User: I'm studying a nanobody aimed at a head decoration protein from Eubacteriales. The target chain, possibly one domain of it, is: MSLNSSIKHYSDKLIYDSSHEIDAGVFTVTLPTESKAAGTVKRGQIIYFDTTKKEYVLKKGDDGVAAVIAAEDTSYAEDDTEVAVQSYISGTFRESECISDGKLEADDIDTLRIRNIYLK
The starting binder is: EVQLVESGGGLVQAGDSLRLSCTASGRALSLGTVAWFRQAPGKEREFVSVIDWLTDKTDYADSVRGRFSISADSAKNTVYLQMNSLKPEDTAVYYCAVTFKLSPVLLLSREDFDHWGQGTQVTVSS

The two are predicted to dock like this:
Amino acid sequence: MSLNSSIKHYSDKLIYDSSHEIDAGVFTVTLPTESKAAGTVKRGQIIYFDTTKKEYVLKKGDDGVAAVIAAEDTSYAEDDTEVAVQSYISGTFRESECISDGKLEADDIDTLRIRNIYLK
Amino acid sequence: EVQLVESGGGLVQAGDSLRLSCTASGRALSLGTVAWFRQAPGKEREFVSVIDWLTDKTDYADSVRGRFSISADSAKNTVYLQMNSLKPEDTAVYYCAVTFKLSPVLLLSREDFDHWGQGTQVTVSS
Repeated sequence: MSLNSSIKHYSDKLIYDSSHEIDAGVFTVTLPTESKAAGTVKRGQIIYFDTTKKEYVLKKGDDGVAAVIAAEDTSYAEDDTEVAVQSYISGTFRESECISDGKLEADDIDTLRIRNIYLK
Repeated sequence: EVQLVESGGGLVQAGDSLRLSCTASGRALSLGTVAWFRQAPGKEREFVSVIDWLTDKTDYADSVRGRFSISADSAKNTVYLQMNSLKPEDTAVYYCAVTFKLSPVLLLSREDFDHWGQGTQVTVSS
């Protein structure tokens, strides 16, 4: 009796499939000014657009609409005020692999869908 | 689905003004980028003006800058193109278009837009 073992690929599973076009761009994300700490924008993080400040941000707040999904881990230093983040502008992604500011709300999912960002 | 209807075209004399309207049904334009393009006979459809309604950014083709202005009315789901100091060179069919895709830069190419109206004719006599 032989025992087969599979080598598992240890990669994130953010991309669900290629049923829709996957495209990306670079977005400048504004970092909080009151807590200047080094950090990382993680692959799969939902990036919001603050409709009052007119900035891409990591926290939805009162005025944020869902915009794009970070495509790569991007680190920033404690004195950075912004960071350039490669982000998906279209595609089909696993909702369970997304990182959001709190629970993804129905309106966030609908807004992403009309932008051709589908969560499954 | 989104449908776009342009109106406000017509025949005017050089120096006159016209205001074009683009009204949408099916989707709020306020989540998208709305543009005006125009096509004169025998020419390719060219960019005229754009508003990214989400970011409030606007832009204009050099040939119309200072004469045309784009604006929006969310209550009416309508985008306007105010065309002042019209010239015979402005004669064309004017099309409104929308996309809900985001881009880090303002979208100016006709290939960026996936929903189009049927157009309204503007004719400027000398």
Numbers run sequentially along each chain. How does this design sit?

Expert: Nothing here is measured: every structure and every outcome is a computed prediction. In the model, all three CDR loops touch the target. In the first, the binder's Leu31 packs on the target's Ile114 and its backbone hydrogen-bonds to Arg115, while Arg27 also packs on Ile114 but lies near the like-charged Arg113. In the second, Leu54 packs on the target's Phe49 and Val65, with a backbone hydrogen bond to Lys54; Thr55 packs on Phe49, and Asp56 forms a salt bridge with Lys54. In the third, Phe100 packs on Ile114 and its backbone bonds to Arg115, Leu102 packs on Ala67 and Arg115, and Pro104 packs on Val26 and Phe27.

User: Step one is Lys101Arg + Pro104Val, both in the third CDR loop. My supervisor asked me to check this: is it a better binder than the running best?

Expert: No, it's predicted to be a much poorer binder, so the starting design stays the running best. Lys101 only grazes the target's Arg115, while Pro104 packs on Val26 and Phe27. The variant has no reliable modelled placement. Valine is still greasy but lacks proline's stiff ring, which may matter here; the pair can't be separated.

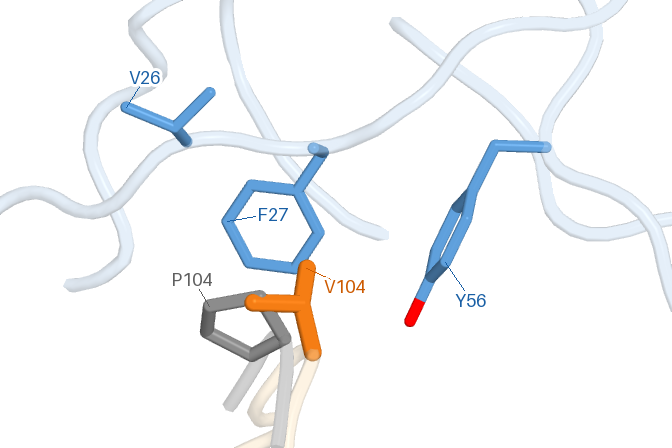
Close-up of Pro104Val laid onto the earlier design's pose, with the old side chain gray, the new one orange, and the target's Val26, Phe27 and Tyr56 blue. These views use one predicted model apiece and draw its polar contacts as dashes; only those that persist from model to model count as bonds in the text.

User: Next, Leu31Phe in the first CDR loop + Pro104Met in the third. Can this be regarded as beneficial for engagement of the target?

Expert: No, it is predicted to be strongly detrimental, and the running best is unchanged. Leu31's packing on the target's Ile114 and Pro104's on Val26 and Phe27 can no longer be placed with confidence. Both newcomers are hydrophobic, so greasiness alone seems not to be enough; phenylalanine may be too bulky for leucine's spot.

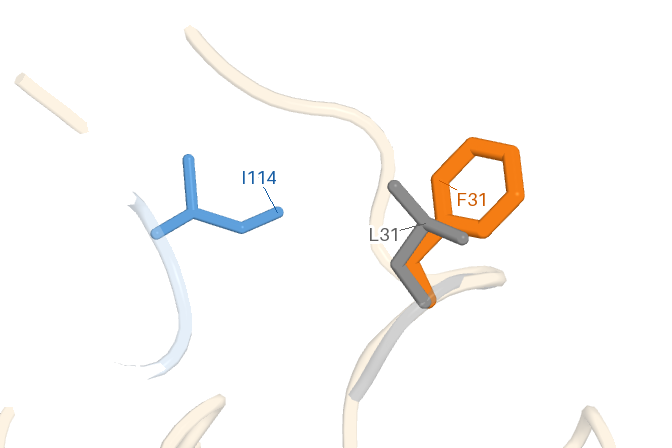
Close-up of Leu31Phe laid onto the earlier design's pose, with the target's Ile114.

User: Then Leu54Asn in the second CDR loop + Leu102Gln in the third. For binding to the target, is that an upgrade or a downgrade?

Expert: A large downgrade, by prediction; the running best holds. Leu54 covers the target's Phe49 and Val65, and Leu102 covers Ala67 and Arg115. Both changes put a polar amide where a greasy side chain was, a likely poor match for those hydrophobic neighbors, though the model gives no dependable new contacts to confirm it.

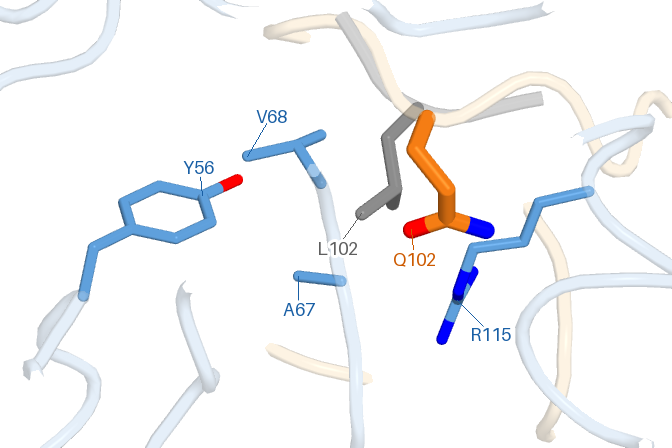
Close-up of Leu102Gln laid onto the earlier design's pose, with the target's Tyr56, Ala67, Val68 and Arg115.

User: Now Leu31Val + Pro104Val, in the first and third loops. Is it likely to make the binder stickier toward the target?

Expert: No, it is likely far less sticky, and the running best remains. The old contacts are Leu31 on the target's Ile114 and Pro104 on Val26 and Phe27; the new ones are too uncertain to read. Valine is smaller than leucine, so it may fill the space against Ile114 less well, but Pro104Val could equally be to blame.

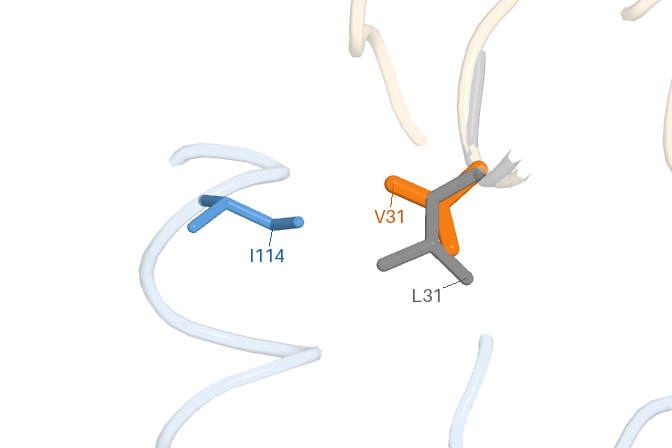
Close-up of Leu31Val laid onto the earlier design's pose, with the target's Ile114.

User: Predict the direction in which Thr55Leu in the second loop + Ser103Asp in the third shifts affinity for the target.

Expert: Downward; affinity likely drops a great deal, so nothing is carried forward. Thr55 packs on the target's Phe49, and Ser103 only brushes Phe27 and Tyr56. The variant's pose can't be trusted. One possible reason is that aspartate brings a bare charge close to aromatic residues, but Thr55Leu may contribute too.

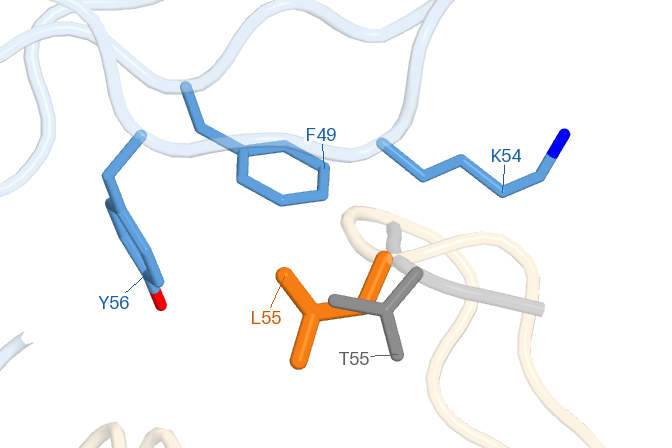
Close-up of Thr55Leu, with the target's Phe49, Lys54 and Tyr56.

User: Here is Phe100Met + Pro104Gly, both in the third loop. I'd be grateful for a check: is this version better than the running best?

Expert: No, it's predicted to be much poorer, and the running best stays. Phe100 packs on the target's Ile114 and its backbone bonds to Arg115; Pro104 sits on Val26 and Phe27. None of this survives in a confident form. Methionine gives up the aromatic ring, and glycine has no side chain to pack with, so either loss could hurt.

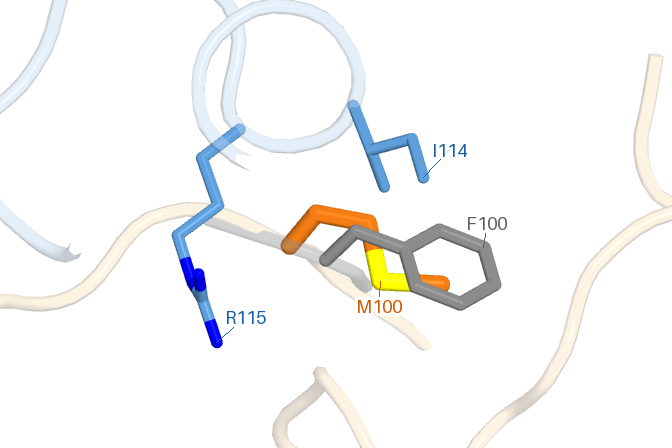
Close-up of Phe100Met, with the target's Ile114 and Arg115.

User: Can Leu31Val + Leu102Gly, in the first and third loops, be regarded as beneficial?

Expert: No, the prediction is strongly detrimental, and the running best is kept. Leu31 packs on the target's Ile114, Leu102 on Ala67 and Arg115. Both changes trim hydrophobic bulk, glycine most severely, so lost packing is a fair inference, although the modelled pose is too unsure to show it.

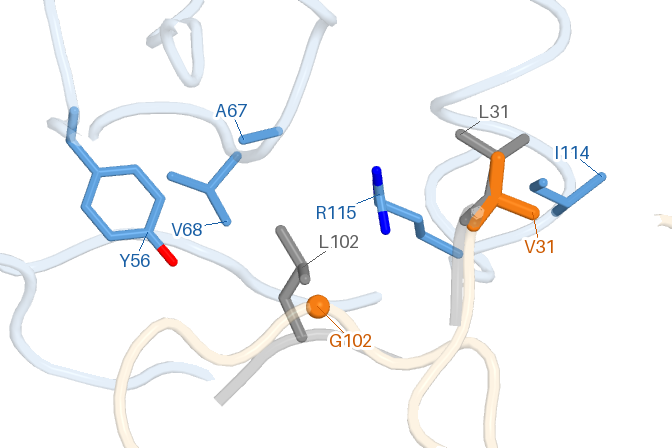
Close-up of Leu102Gly and Leu31Val laid onto the earlier design's pose, with the target's Tyr56, Ala67, Val68, Ile114 and Arg115.

User: Leu54Asn + Asp56Ser, both in the second loop: upgrade or downgrade?

Expert: A large predicted downgrade; the running best doesn't move. Leu54 packs on the target's Phe49 and Val65, and Asp56 pairs with Lys54. Serine has no charge, so it can't keep that salt bridge, while asparagine is polar among greasy neighbors. The two effects can't be told apart.

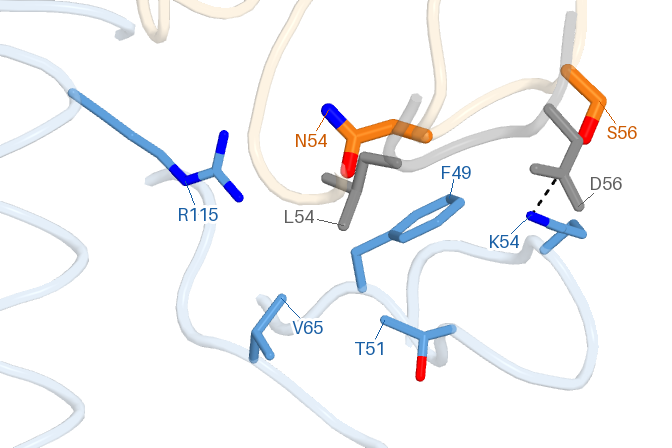
Close-up of Leu54Asn and Asp56Ser, with the target's Phe49, Thr51, Lys54, Val65 and Arg115.

User: Does Phe100Ile + Leu102Ile, in the third loop, likely make the binder stickier?

Expert: No, likely less sticky, by a plain margin rather than a huge one, and the running best stays. Phe100 covers the target's Ile114 and Leu102 covers Ala67 and Arg115, but the variant's own contacts are unclear. Both positions stay hydrophobic; the lost aromatic ring at 100 is one possible cause.

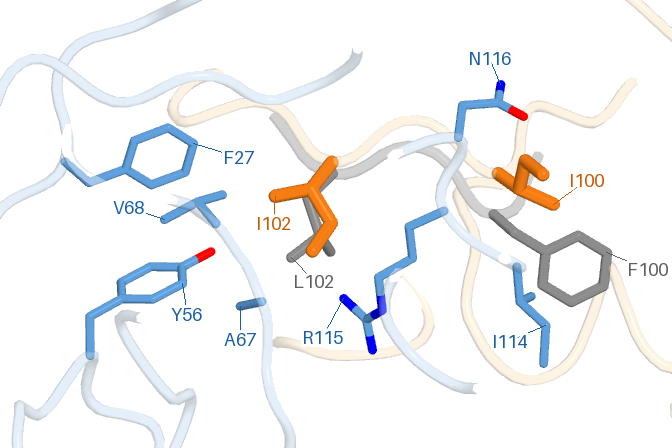
Close-up of Leu102Ile and Phe100Ile, with the target's Phe27, Tyr56, Ala67, Val68, Ile114, Arg115 and Asn116.

User: In which direction does Leu54Phe in the second loop + Lys101Glu in the third shift affinity?

Expert: Sharply downward, the prediction says, leaving the running best as it is. Leu54 packs on the target's Phe49 and Val65; Lys101 just grazes Arg115. Phenylalanine is greasy but larger, and may not fit. Glutamate might be expected to suit Arg115, yet it brings no visible rescue, and no settled pose explains why.

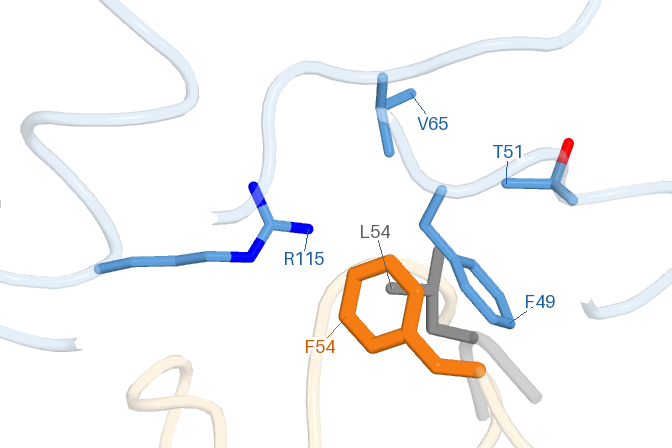
Close-up of Leu54Phe, with the target's Phe49, Thr51, Val65 and Arg115.

User: Now Phe100Trp + Leu102Pro, again in the third loop. Is this version a better binder than the running best?

Expert: Yes, it's predicted to be the better binder, and it becomes the new running best. Trp100 still packs on the target's Ile114, though the backbone bond to Arg115 goes. Pro102 swaps Ala67 for Val68 and Ile89 while keeping Arg115. Elsewhere, Arg27 leaves Arg113 and hydrogen-bonds to the backbone of Ile114, Leu31 adds Thr111, and Leu54 loses its backbone bond to Lys54. Tryptophan keeps an aromatic ring at 100, which may help, but the gain belongs to the pair.

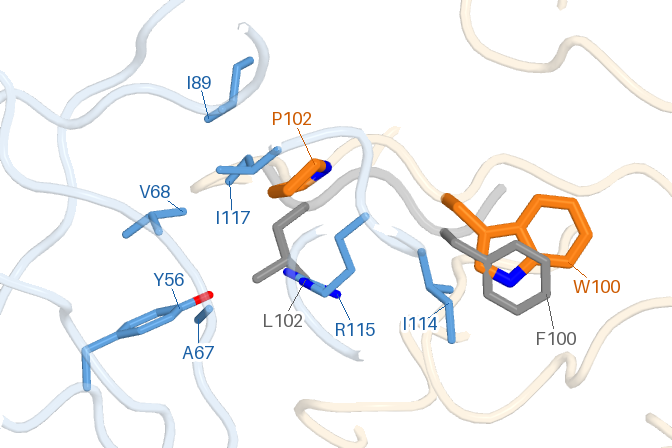
Close-up of Leu102Pro and Phe100Trp, with the target's Tyr56, Ala67, Val68, Ile89, Ile114, Arg115 and Ile117.

User: On top of that, Leu108Arg + Glu111Ser, further along the third loop. Beneficial?

Expert: Yes, it is predicted to be beneficial, and both changes are carried forward. The contacts don't explain it: neither position steadily touches the target before or after. The swap makes the binder more positively charged, but whether that matters is unknown.

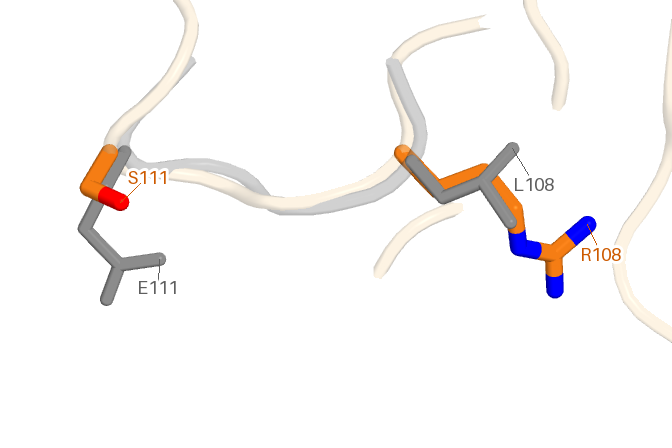
Close-up of Leu108Arg and Glu111Ser, with no target residue close enough to be drawn.

User: Next, Ala28Ile + Gly32Ala, both in the first loop. Upgrade or downgrade?

Expert: An upgrade, by prediction, and the new running best. Ala28 has no steady contact, whereas Ile28 packs on the target's Ile114. Position 32 stays out of steady contact either way. The larger greasy side chain at 28 offers a sensible reason, though Gly32Ala isn't tested apart from it.

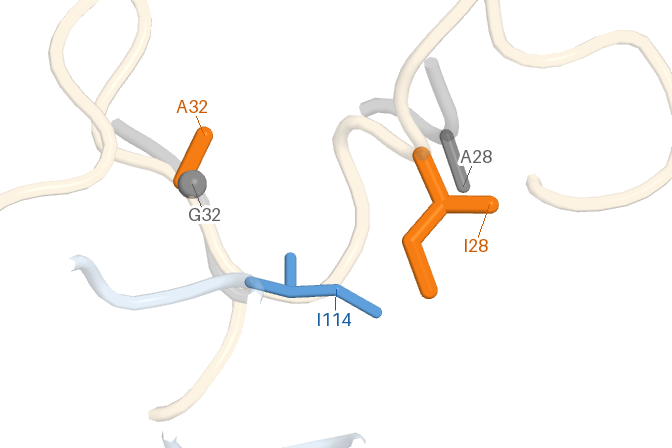
Close-up of Ala28Ile and Gly32Ala, with the target's Ile114.

User: Is Arg27Lys in the first loop + Pro102Ala in the third likely to make the binder stickier?

Expert: No, likely less sticky, by a plain margin; the running best stays. Lys27 keeps the hydrogen bond to the backbone of the target's Ile114 and packs on that residue, but loses Arg27's bond to Asn116. Ala102 holds Ile89 and gains Phe27, but loses Val68 and Arg115. Alanine's smaller surface may account for part of this.

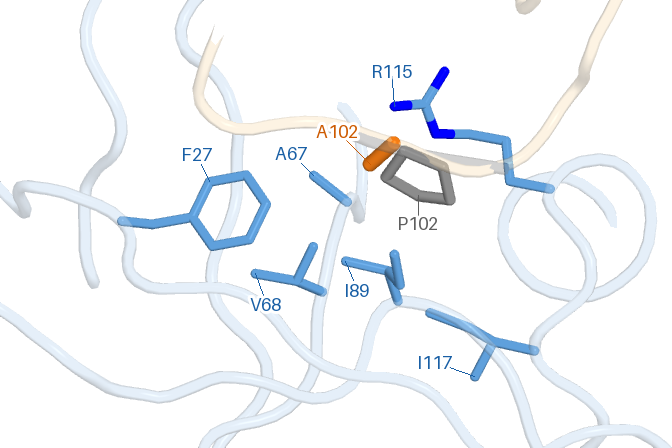
Close-up of Pro102Ala, with the target's Phe27, Ala67, Val68, Ile89, Arg115 and Ile117.

User: Predict the direction for Asp56Arg in the second loop + Pro104Val in the third.

Expert: Downward; affinity likely falls far, and the running best is retained. Asp56 packs on the target's Lys54 and forms a salt bridge with it, while Pro104 now packs on Gly25, Val26 and Phe27. Arginine would set positive against positive at Lys54, a likely cost, but the variant's pose is unreliable and Pro104Val may share the blame.

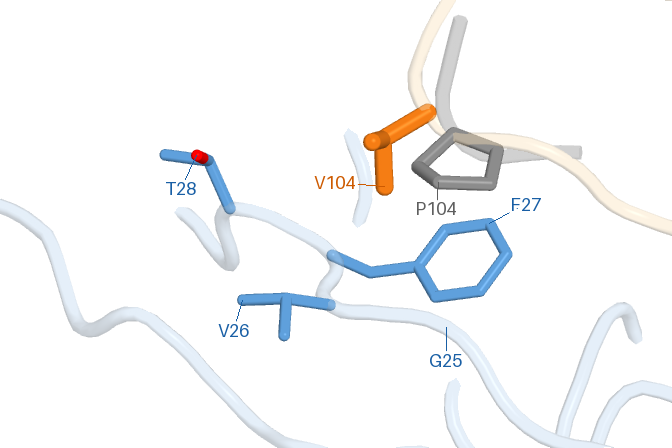
Close-up of Pro104Val laid onto the earlier design's pose, with the target's Gly25, Val26, Phe27 and Thr28.

User: What about Thr55Pro + Ser103Lys, in the second and third loops? Is it better than the running best?

Expert: No, it's predicted to be much poorer, so the running best stands. Thr55 packs on the target's Phe49; Ser103 merely skims Phe27 and Tyr56. No trustworthy contacts replace them. Lysine is far larger than serine and charged, which may not suit that spot, but Thr55Pro is just as plausible a cause.

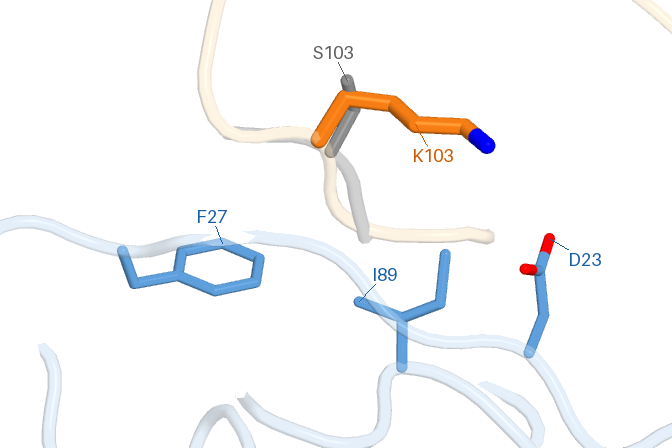
Close-up of Ser103Lys, with the target's Asp23, Phe27 and Ile89.

User: And Ser103Leu + Pro104Ala, neighbors in the third loop: beneficial?

Expert: No, it is predicted to be strongly detrimental, and the running best is kept. Leu103 makes no steady contact, and Ala104 only grazes the target's Phe27, where Pro104 packs on Gly25, Val26 and Phe27. Pro102 also shifts, gaining Phe27 but losing Val68 and Arg115. Alanine's smaller surface probably explains some of the lost packing.

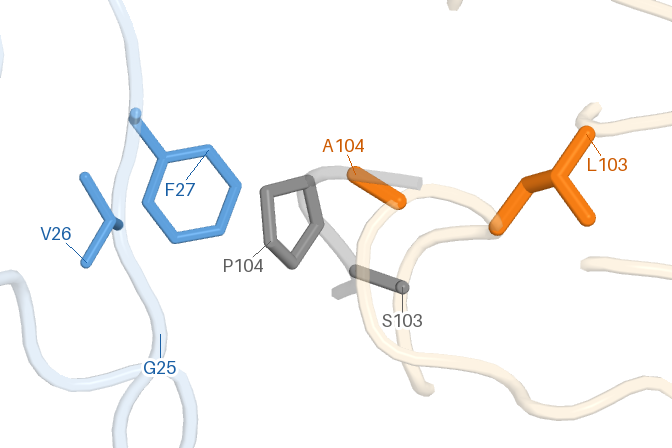
Close-up of Pro104Ala and Ser103Leu, with the target's Gly25, Val26 and Phe27.

User: So which design is best overall?

Expert: The one carrying Phe100Trp + Leu102Pro, Leu108Arg + Glu111Ser and Ala28Ile + Gly32Ala. It is predicted to be far better than the start, with a confident modelled interface. Its sequence is: EVQLVESGGGLVQAGDSLRLSCTASGRILSLATVAWFRQAPGKEREFVSVIDWLTDKTDYADSVRGRFSISADSAKNTVYLQMNSLKPEDTAVYYCAVTWKPSPVLLRSRSDFDHWGQGTQVTVSS

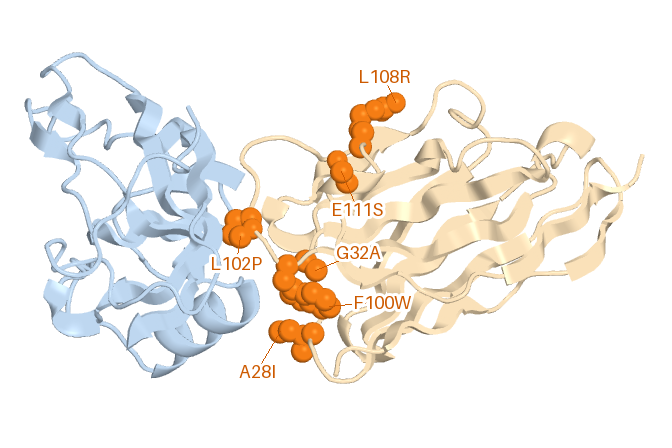
The whole final complex, target pale blue and binder pale orange, with the side chains that differ from the start as orange spheres.

User: What does this target want from a binder?

Expert: The predictions favor greasy side chains of the right size, plus a few well-placed charges. Because changes always come in pairs, these are leanings, not proofs.

In the first loop, keep Leu31 against the target's Ile114, since phenylalanine and valine both appear in failed pairs. Isoleucine at 28 adds packing there, and Arg27 bonds to the Ile114 backbone and to Asn116.

In the second loop, keep Leu54 on Phe49 and Val65; asparagine and phenylalanine both fare badly in company. Keep Thr55 on Phe49, and a negative charge at 56 for Lys54.

In the third loop, position 100 favors an aromatic, tryptophan over phenylalanine, with methionine and isoleucine in losing pairs. Proline looks best at 102, and at 104 every replacement tried, valine, methionine, glycine or alanine, sits in a much weaker design. Keep Ser103 small: aspartate, lysine and leucine all accompany large losses. Lys101 ends up in a salt bridge with the target's Asp23 and packing on Ile89, so a positive charge makes sense there, though arginine is tried only alongside Pro104Val.

Avoid polar swaps at the greasy contacts, positive charge facing Lys54, and trimming the prolines. The benefit of Leu108Arg + Glu111Ser remains unexplained by contacts.